# Shaping a minibinder for a bacterial dehydratase

A glutamate on one of the target's helices places a negative charge amid valines, alanines and other greasy side chains. Strands and loops complete this site on 3-hydroxylacyl-ACP dehydratase, a fatty acid synthesis enzyme from Gammaproteobacteria.

The target: MERREFGRLIPHTGTMSLLDRVLAWDADGIRCSASSHRNPGHPLAEDGRLHAVCGVEYAAQAVALHAALAAPPDHAAEPVPGYLAGIRRLELMAMRLDDITEDLIVDARCQVADGGGLLYEFDLTAGSHRVLAGSLTILFPRG

The 68-residue starting binder: MEELIRYYLDRKLDVASEYFAGNPEVQARIAAAREGAREDINAVFELFEILAEKGFPKTPEELNGVFV

This is the structural model for those sequences.
């Protein structure tokens, strides 16, 4: 699934639309590819450097996309916007993303989904190397 | 590790500030969240809740989505 197909499922637009392609997804998770880390105009870059911790944004977008794709076909109720509420167990194996020549691969797996929120674990890789890993919490304000 | 998370959140707040450039109330809340984050990074996550409750996702349509 390419960007033109999934671009309407998540709110990110312009240079903040970081993912290139959905490689695979199922009820429990999603795998995406990206090349935007090499974009000199990357919105999270500072002084020409994209810090590896900004890889959390790639995971956040993959989670948002998975939540949209995995939503029940019956969308009778209006979707309630979720928000990033926590980042935990963060492990960095690289210092920066902008000098990585390989595409980034984002894997996100849902661990908890209930009416109050979502918990995902994620891994960001490039080639055969791990770059970043951790957990994200998404909450819904009308909980 | 919290310092790195704070750095990422600050980068994301800069993007939010550009998105809401014409909204002084949101600008003031972003500034307060940056200041509060010096003591407690949850100040930023609380701001994200407020932005979600205001119903402004980052899309061309600005009506549907998750602020992440």
């Amino acid at each position: 699934m390419e960007r033109r197909e999934f671009g309407r499922l998540i709110p990110h637009t312009g240079t903040m639309s970081l993912l290139d392609r959905v490689l695979a997804w199922d009820a429990d998770g999603i795998r995406c590819s990206a090349s935007s880390h090499r974009n000199p105009g990357h919105p999270l870059a500072e002084d020409g450097r994209l810090h590896a911790v900004c890889g959390v944004e790639y995971a956040a977008q993959a989670v948002a996309l998975h939540a949209a794709l995995a939503a029940p076909p019956d969308h009778a109720a209006e979707p309630v916007p979720g928000y990033l509420a926590g980042i935990r167990r963060l492990e960095l194996m690289a210092m920066r993303l902008d000098d990585i020549t390989e595409d980034l691969i984002v894997d996100a797996r849902c661990q908890v989904a209930d009416g109050g929120g979502l918990l995902y674990e994620f891994d960001l890789t490039a080639g055969s190397h791990r770059v970043l890993a951790g957990s994200l919490t998404i909450l819904f304000p009308r909980g | 590790m919290e310092e790195l998370i704070r750095y990422y959140l600050d980068r994301k707040l800069d993007v939010a500030s550009e998105y809401f450039a014409g909204n002084p109330e949101v600008q003031a809340r972003i500034a307060a969240a940056r200041e509060g984050a010096r003591e407690d990074i949850n100040a930023v996550f609380e701001l994200f809740e407020i932005l979600a409750e205001k119903g402004f996702p980052k899309t061309p349509e600005e009506l549907n989505g998750v602020f992440v």

All structures and binding outcomes here are computed, and none is measured in the lab. Replacements are always in the binder, and target residues are marked as such. Each variant is built on and compared with the template, the best design so far.

## M1K/R11H/V15A/F45R

True or false: M1K/R11H/V15A/F45R would boost affinity. False; predicted affinity plummets.

The model cannot place this variant reliably. In the template, F45 on helix 3 covers the target's L84–I87 strand, while R11 on helix 1 hydrogen-bonds to the backbone of target L44 and A45. M1 and V15 add hydrophobic contacts. Putting a charge against the greasy strand could be costly, but all four replacements are suspects.

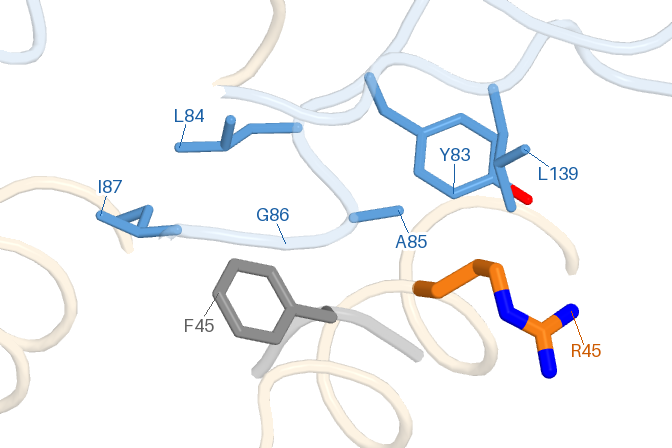
F45R beside target L84 through I87, with the old side chain gray, the new one orange and target residues blue. Only one of the repeated predictions is pictured each time, with dashes for its possible hydrogen bonds; the description keeps to bonds found in a majority of the models.

## I5V/L9I/R11K/F48Y

Is I5V/L9I/R11K/F48Y affinity-enhancing, affinity-reducing or neutral? Sharply affinity-reducing, the model predicts.

K11 forms a salt bridge with target E46 but gives up arginine's backbone hydrogen bonds, so positive charge alone may not suffice. V5 still meets target I87, I9 loses a faint contact there, and Y48 lets go of target L84. The binder also sits differently.

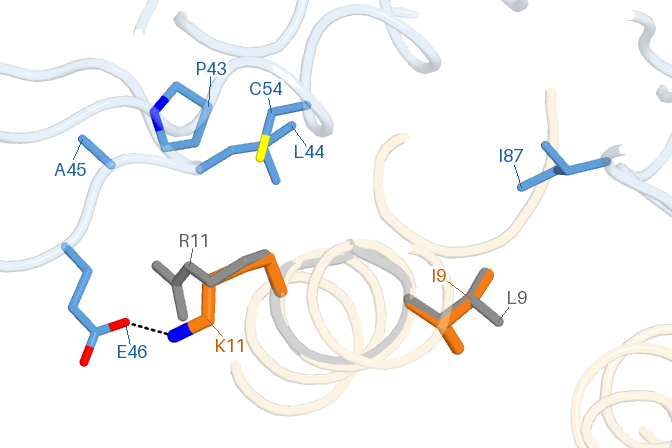
R11K and L9I with target P43 through E46 and I87.

## M1S/L4A/V15L

Does M1S/L4A/V15L leave binding intact? Yes, and predicted binding improves, making this the template.

On helix 1, the longer L15 adds target L44 to valine's contacts with target M16 and P43, plausibly filling that hydrophobic patch better. A4 keeps leucine's partners, while S1 only grazes target L90. As the binder repositions, I5 reaches target L90 and N64 hydrogen-bonds to the backbone of target T13.

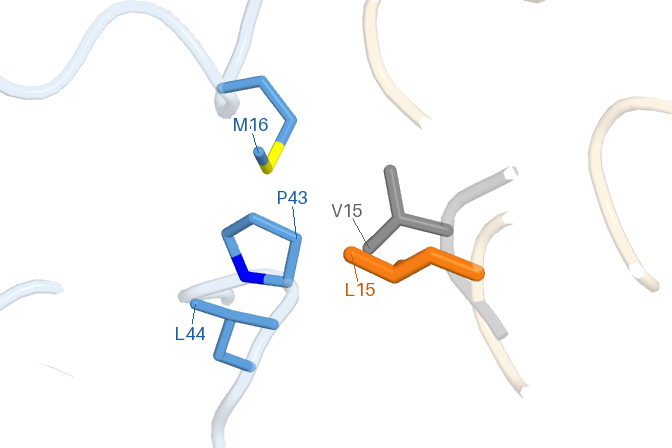
V15L with target M16, P43 and L44.

## E3D/Y19A/E49R/E62Q

Is E3D/Y19A/E49R/E62Q a weaker or stronger partner? Stronger, by prediction, and it becomes the template.

The contacts explain little. R49 on helix 3 rests against target Y83 as glutamate did, though arginine may suit an aromatic ring better. Positions 3 and 62 stay off the target, and A19 drops a faint contact with target M16. Elsewhere, P57 reaches target P81 and L63 reaches target H12.

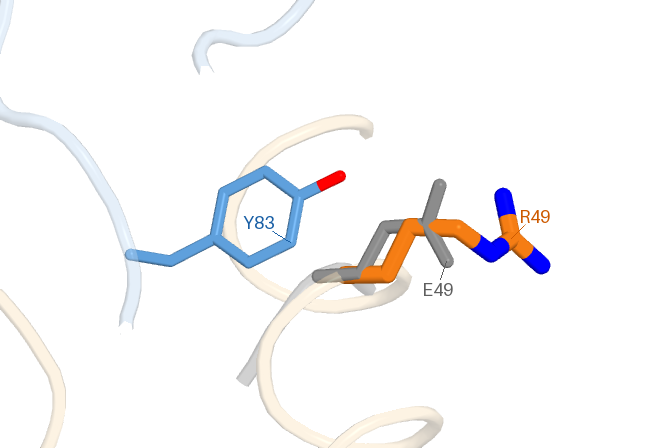
E49R beside target Y83.

## E18K/R38K/F67L

Does E18K/R38K/F67L help or harm binding? Neither, really, in the prediction, so the template stays.

In the binder's tail, L67 keeps phenylalanine's contact with target P81, leaves target Y83 and gains a backbone hydrogen bond to target H12. Positions 18 and 38 remain outside the interface. Other gains and losses seem to cancel.

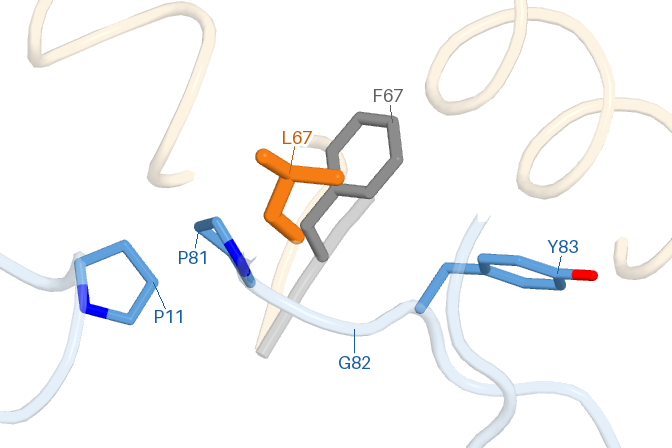
F67L among target P11, P81, G82 and Y83.

## Y8K/R11N

True or false: Y8K/R11N would raise affinity. False; computed affinity falls steeply.

No dependable binding arrangement emerges. The template's Y8 on helix 1 nestles against target V53, V56 and I87 and hydrogen-bonds to target E57. Lysine lacks that broad ring, and asparagine is probably too short to reproduce R11's backbone bonds.

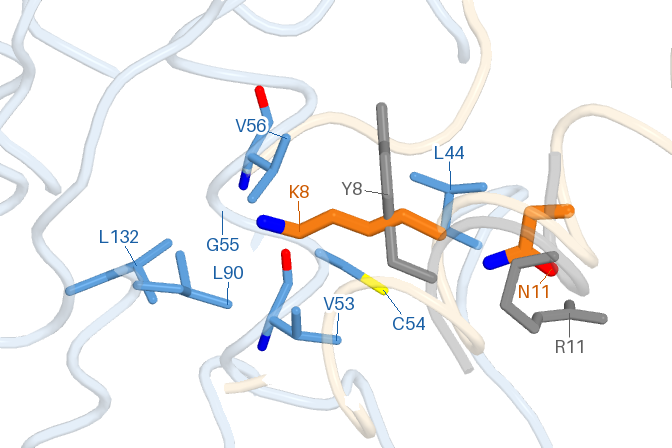
Y8K/R11N laid onto the template's pose, with target L44, V53, C54 and V56.

## L63K/F67L

How should L63K/F67L be classified: enhancing, reducing or neutral? Affinity-enhancing, as modelled, so both replacements enter the template.

On helix 4, K63 gives up leucine's contacts with target H12 and P81 and only brushes target P11. L67 touches both prolines, and its backbone hydrogen-bonds to target H12. V68 gains target Y83 and L84. F67L was neutral in different company, so K63 may help by making room for the tail.

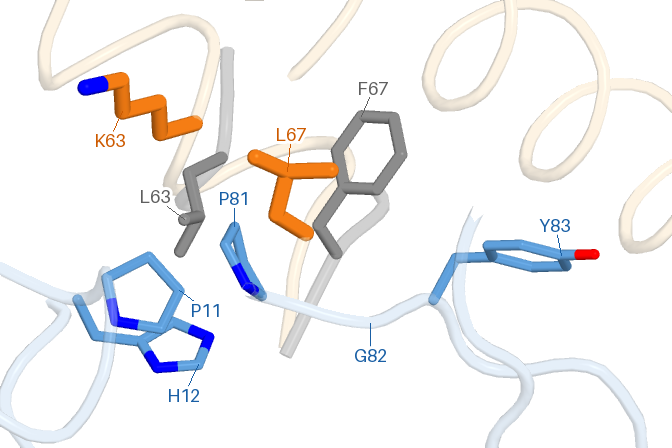
L63K/F67L with target P11, H12, P81 and Y83.

## L15V/A52V/N64D/V68L

Does binding survive L15V/A52V/N64D/V68L intact? No, predicted binding is impaired.

V15 trades target L44 for P43, and D64 loses asparagine's hydrogen bond to target T13. L68 keeps valine's hydrophobic partners but loses the backbone bond to target G82. V52 gains target P81 and P141, apparently too little to compensate.

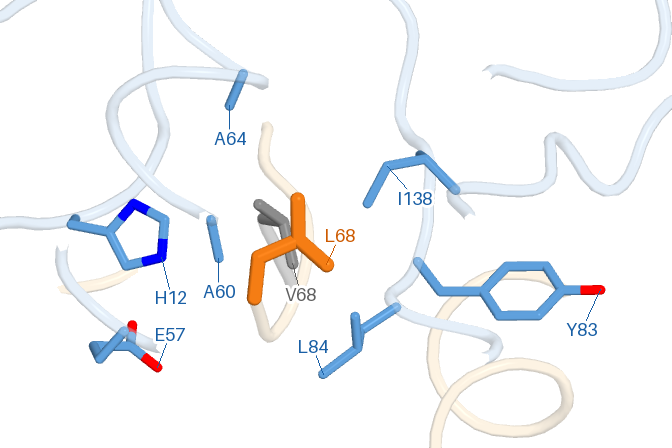
V68L among target A60, Y83, L84 and I138.

## K12R/L15Y/L67F

Does K12R/L15Y/L67F make a weaker or stronger partner? Weaker, the prediction suggests.

R12 preserves the salt bridge to target E57, but Y15 leaves target L44. F67 swings toward target A64, Y83 and I138, abandoning the bond to target H12. The binder moves and N64 loses its hydrogen bond, perhaps because the rings fit less neatly than leucines.

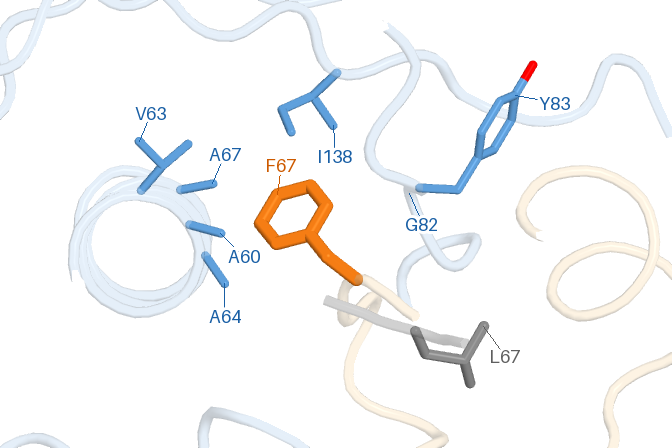
L67F with target A64, G82, Y83 and I138.

## A4L/R11K/E53D/N64R

Put plainly, does A4L/R11K/E53D/N64R help or harm? It harms modelled binding.

K11 again swaps backbone hydrogen bonds for a salt bridge with target E46. R64 touches target T13 without bonding to it, L4 moves from target V53 to L92, and the shorter D53 scarcely reaches target P141. The lost hydrogen bonds are a likely cost.

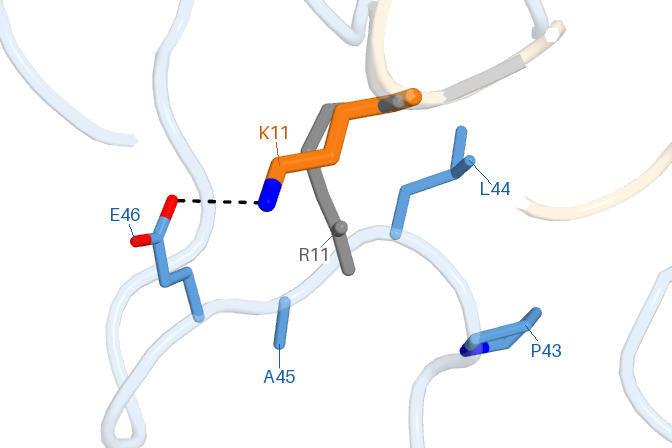
R11K beside target P43 through E46.

## I5F/E53L/V68L

True or false: I5F/E53L/V68L would increase affinity. False; expected affinity drops a long way.

All three new side chains keep their predecessors' partners, and even the backbone bond to target G82 survives. However, Y8 and F45 both lose target I87, perhaps crowded by the neighboring F5. The contacts hardly account for so large a fall.

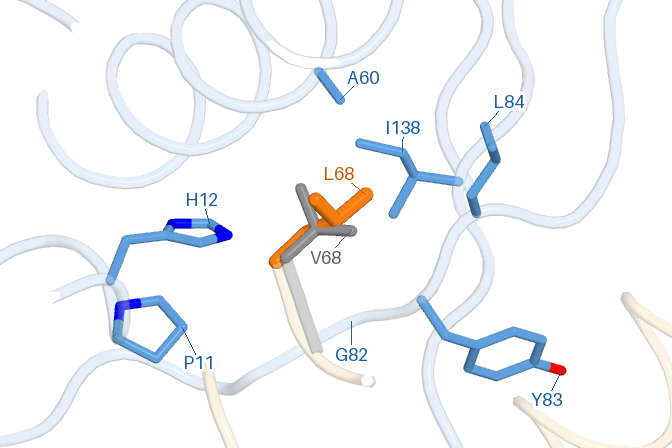
V68L with target A60, G82, Y83, L84 and I138.

## A4Y/A52V/P60A/K63F

Does A4Y/A52V/P60A/K63F enhance affinity, reduce it or leave it level? It reduces predicted affinity.

Y4 extends beyond target V53 to H51, L92 and M95. V52 adds target P141, A60 settles against target T13, and F63 meets target P11 and P81. Yet V68 loses its bond to target G82 and Y8 leaves target L84. Extra bulk at the edges may unsettle the center.

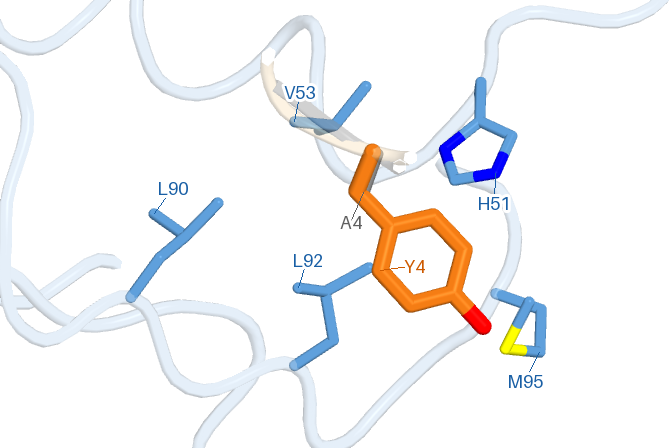
A4Y with target H51, V53, L92 and M95.

## A4Y/P60A/L67G

Is binding intact after A4Y/P60A/L67G? No, it weakens in the model.

Y4 spreads out as before, and A60 makes no lasting contact. G67 loses leucine's hold on target P11, P81 and H12. Glycine's flexibility may loosen the tail, since V68 slips off target A60 and N64 loses its hydrogen bond.

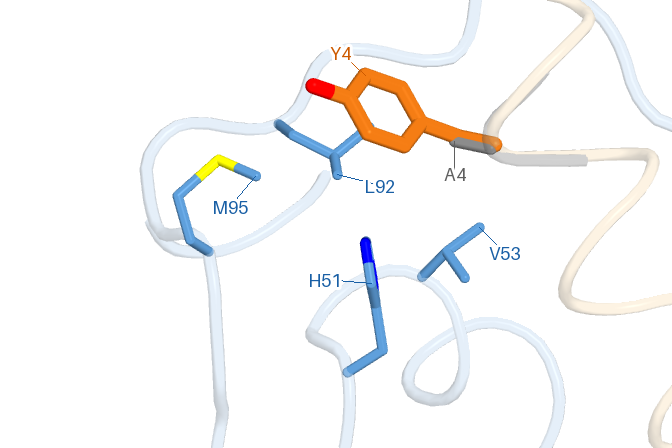
A4Y beside target H51, V53, L92 and M95.

## A4D/R11M/L15R

Weaker or stronger with A4D/R11M/L15R? Much weaker, according to the prediction.

M11 touches target L44 and C54, but its side chain cannot donate arginine's hydrogen bonds. R15 loses target M16, and D4 leaves target V53 for L92, both bringing charge to greasy surfaces. The binder's D14 also ends up near target E46, a probable repulsion.

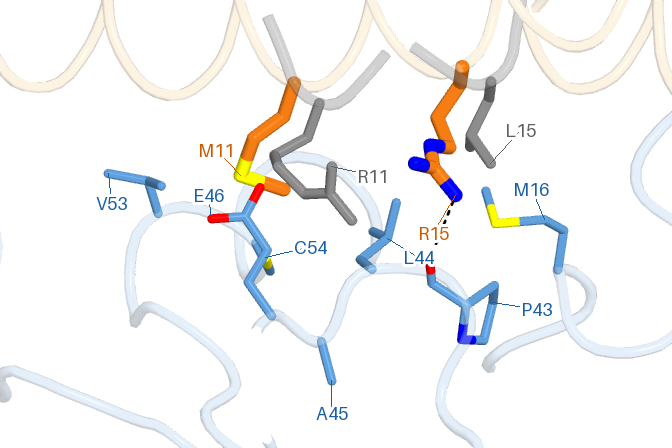
R11M and L15R with target M16 and P43 through E46.

## A4L/F48M/N64F

Is A4L/F48M/N64F a help or a harm? A harm to computed binding.

F64 reaches widely, to target H12, M16, P43, L44 and E57, but forfeits the bond to target T13 and may push L15 off target M16. M48 still meets target Y83, while L4 again leaves target V53 for L92.

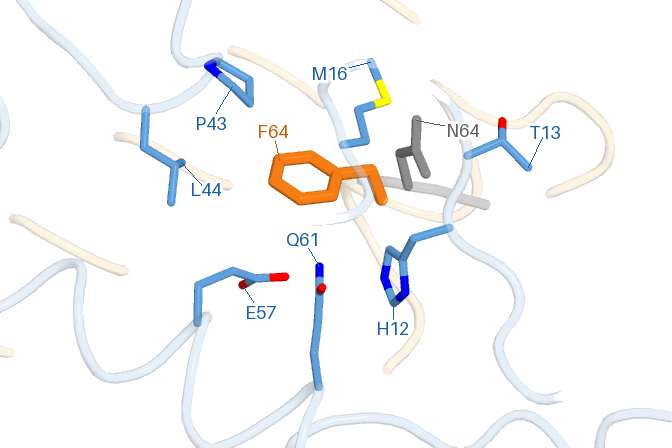
N64F among target H12, T13, M16, P43, L44 and E57.

## K12A/E53V/V68L

True or false: K12A/E53V/V68L would strengthen binding. False; predicted affinity falls sharply.

A12 cannot form the salt bridge with target E57, and V53 loses touch with target P141. The binder shifts, leaving L68 with only target Y83. Both helix 1 and the tail appear to lose an anchor.

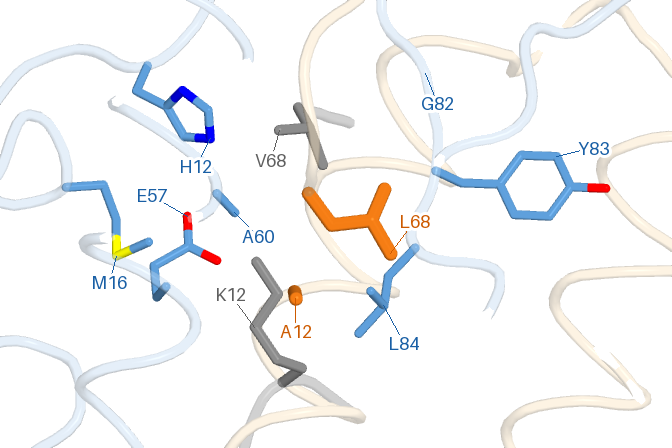
K12A and V68L with target E57, A60, G82, Y83 and L84.

## R11V/R49E

Where does R11V/R49E belong: enhancing, reducing or neutral? Affinity-reducing, by the model's estimate.

V11 touches target L44 but loses the bonds to the backbone of target P43, L44 and A45, and D14 again approaches target E46. E49 still rests against target Y83. The missing hydrogen bonds are the more visible explanation, though the charge reversal may contribute.

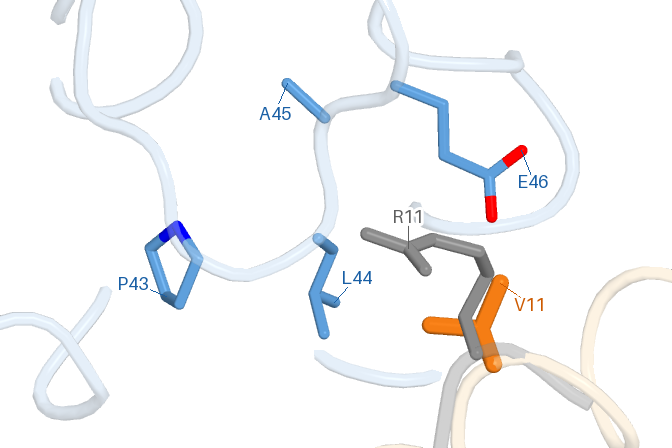
R11V beside target P43 through E46.

## The resulting design

The overall best combines M1S/L4A/V15L, E3D/Y19A/E49R/E62Q and L63K/F67L. It is predicted to bind far better than the start, with a confidently modelled interface.

Its sequence: SEDAIRYYLDRKLDLASEAFAGNPEVQARIAAAREGAREDINAVFELFRILAEKGFPKTPEQKNGVLV

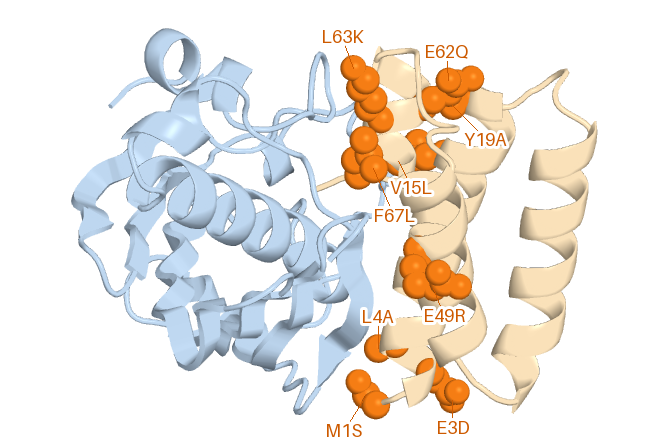
The final complex, with the target pale blue, the binder pale orange and side chains that differ from the start as orange spheres.

## What this target wants

On helix 1, the predictions favor Y8 and K12 engaging target E57, R11 bonding to the target's P43–A45 backbone, and a medium-sized hydrophobic L15 against target M16 and L44. Every variant replacing R11 fares worse, even with lysine.

On helix 3, they favor aromatic F45 over the target's L84–I87 strand, with F48, R49 and a small A52 around target Y83. Near the tail, they favor N64 bonding to target T13, L67 beside target P11 and P81, and a compact V68 bonding to the backbone of target G82.

Because replacements come in groups, these preferences are inferences. The predictions disfavor enlarging A4 or V68, putting charges on greasy patches, and trading hydrogen bonds to the target's backbone for extra bulk.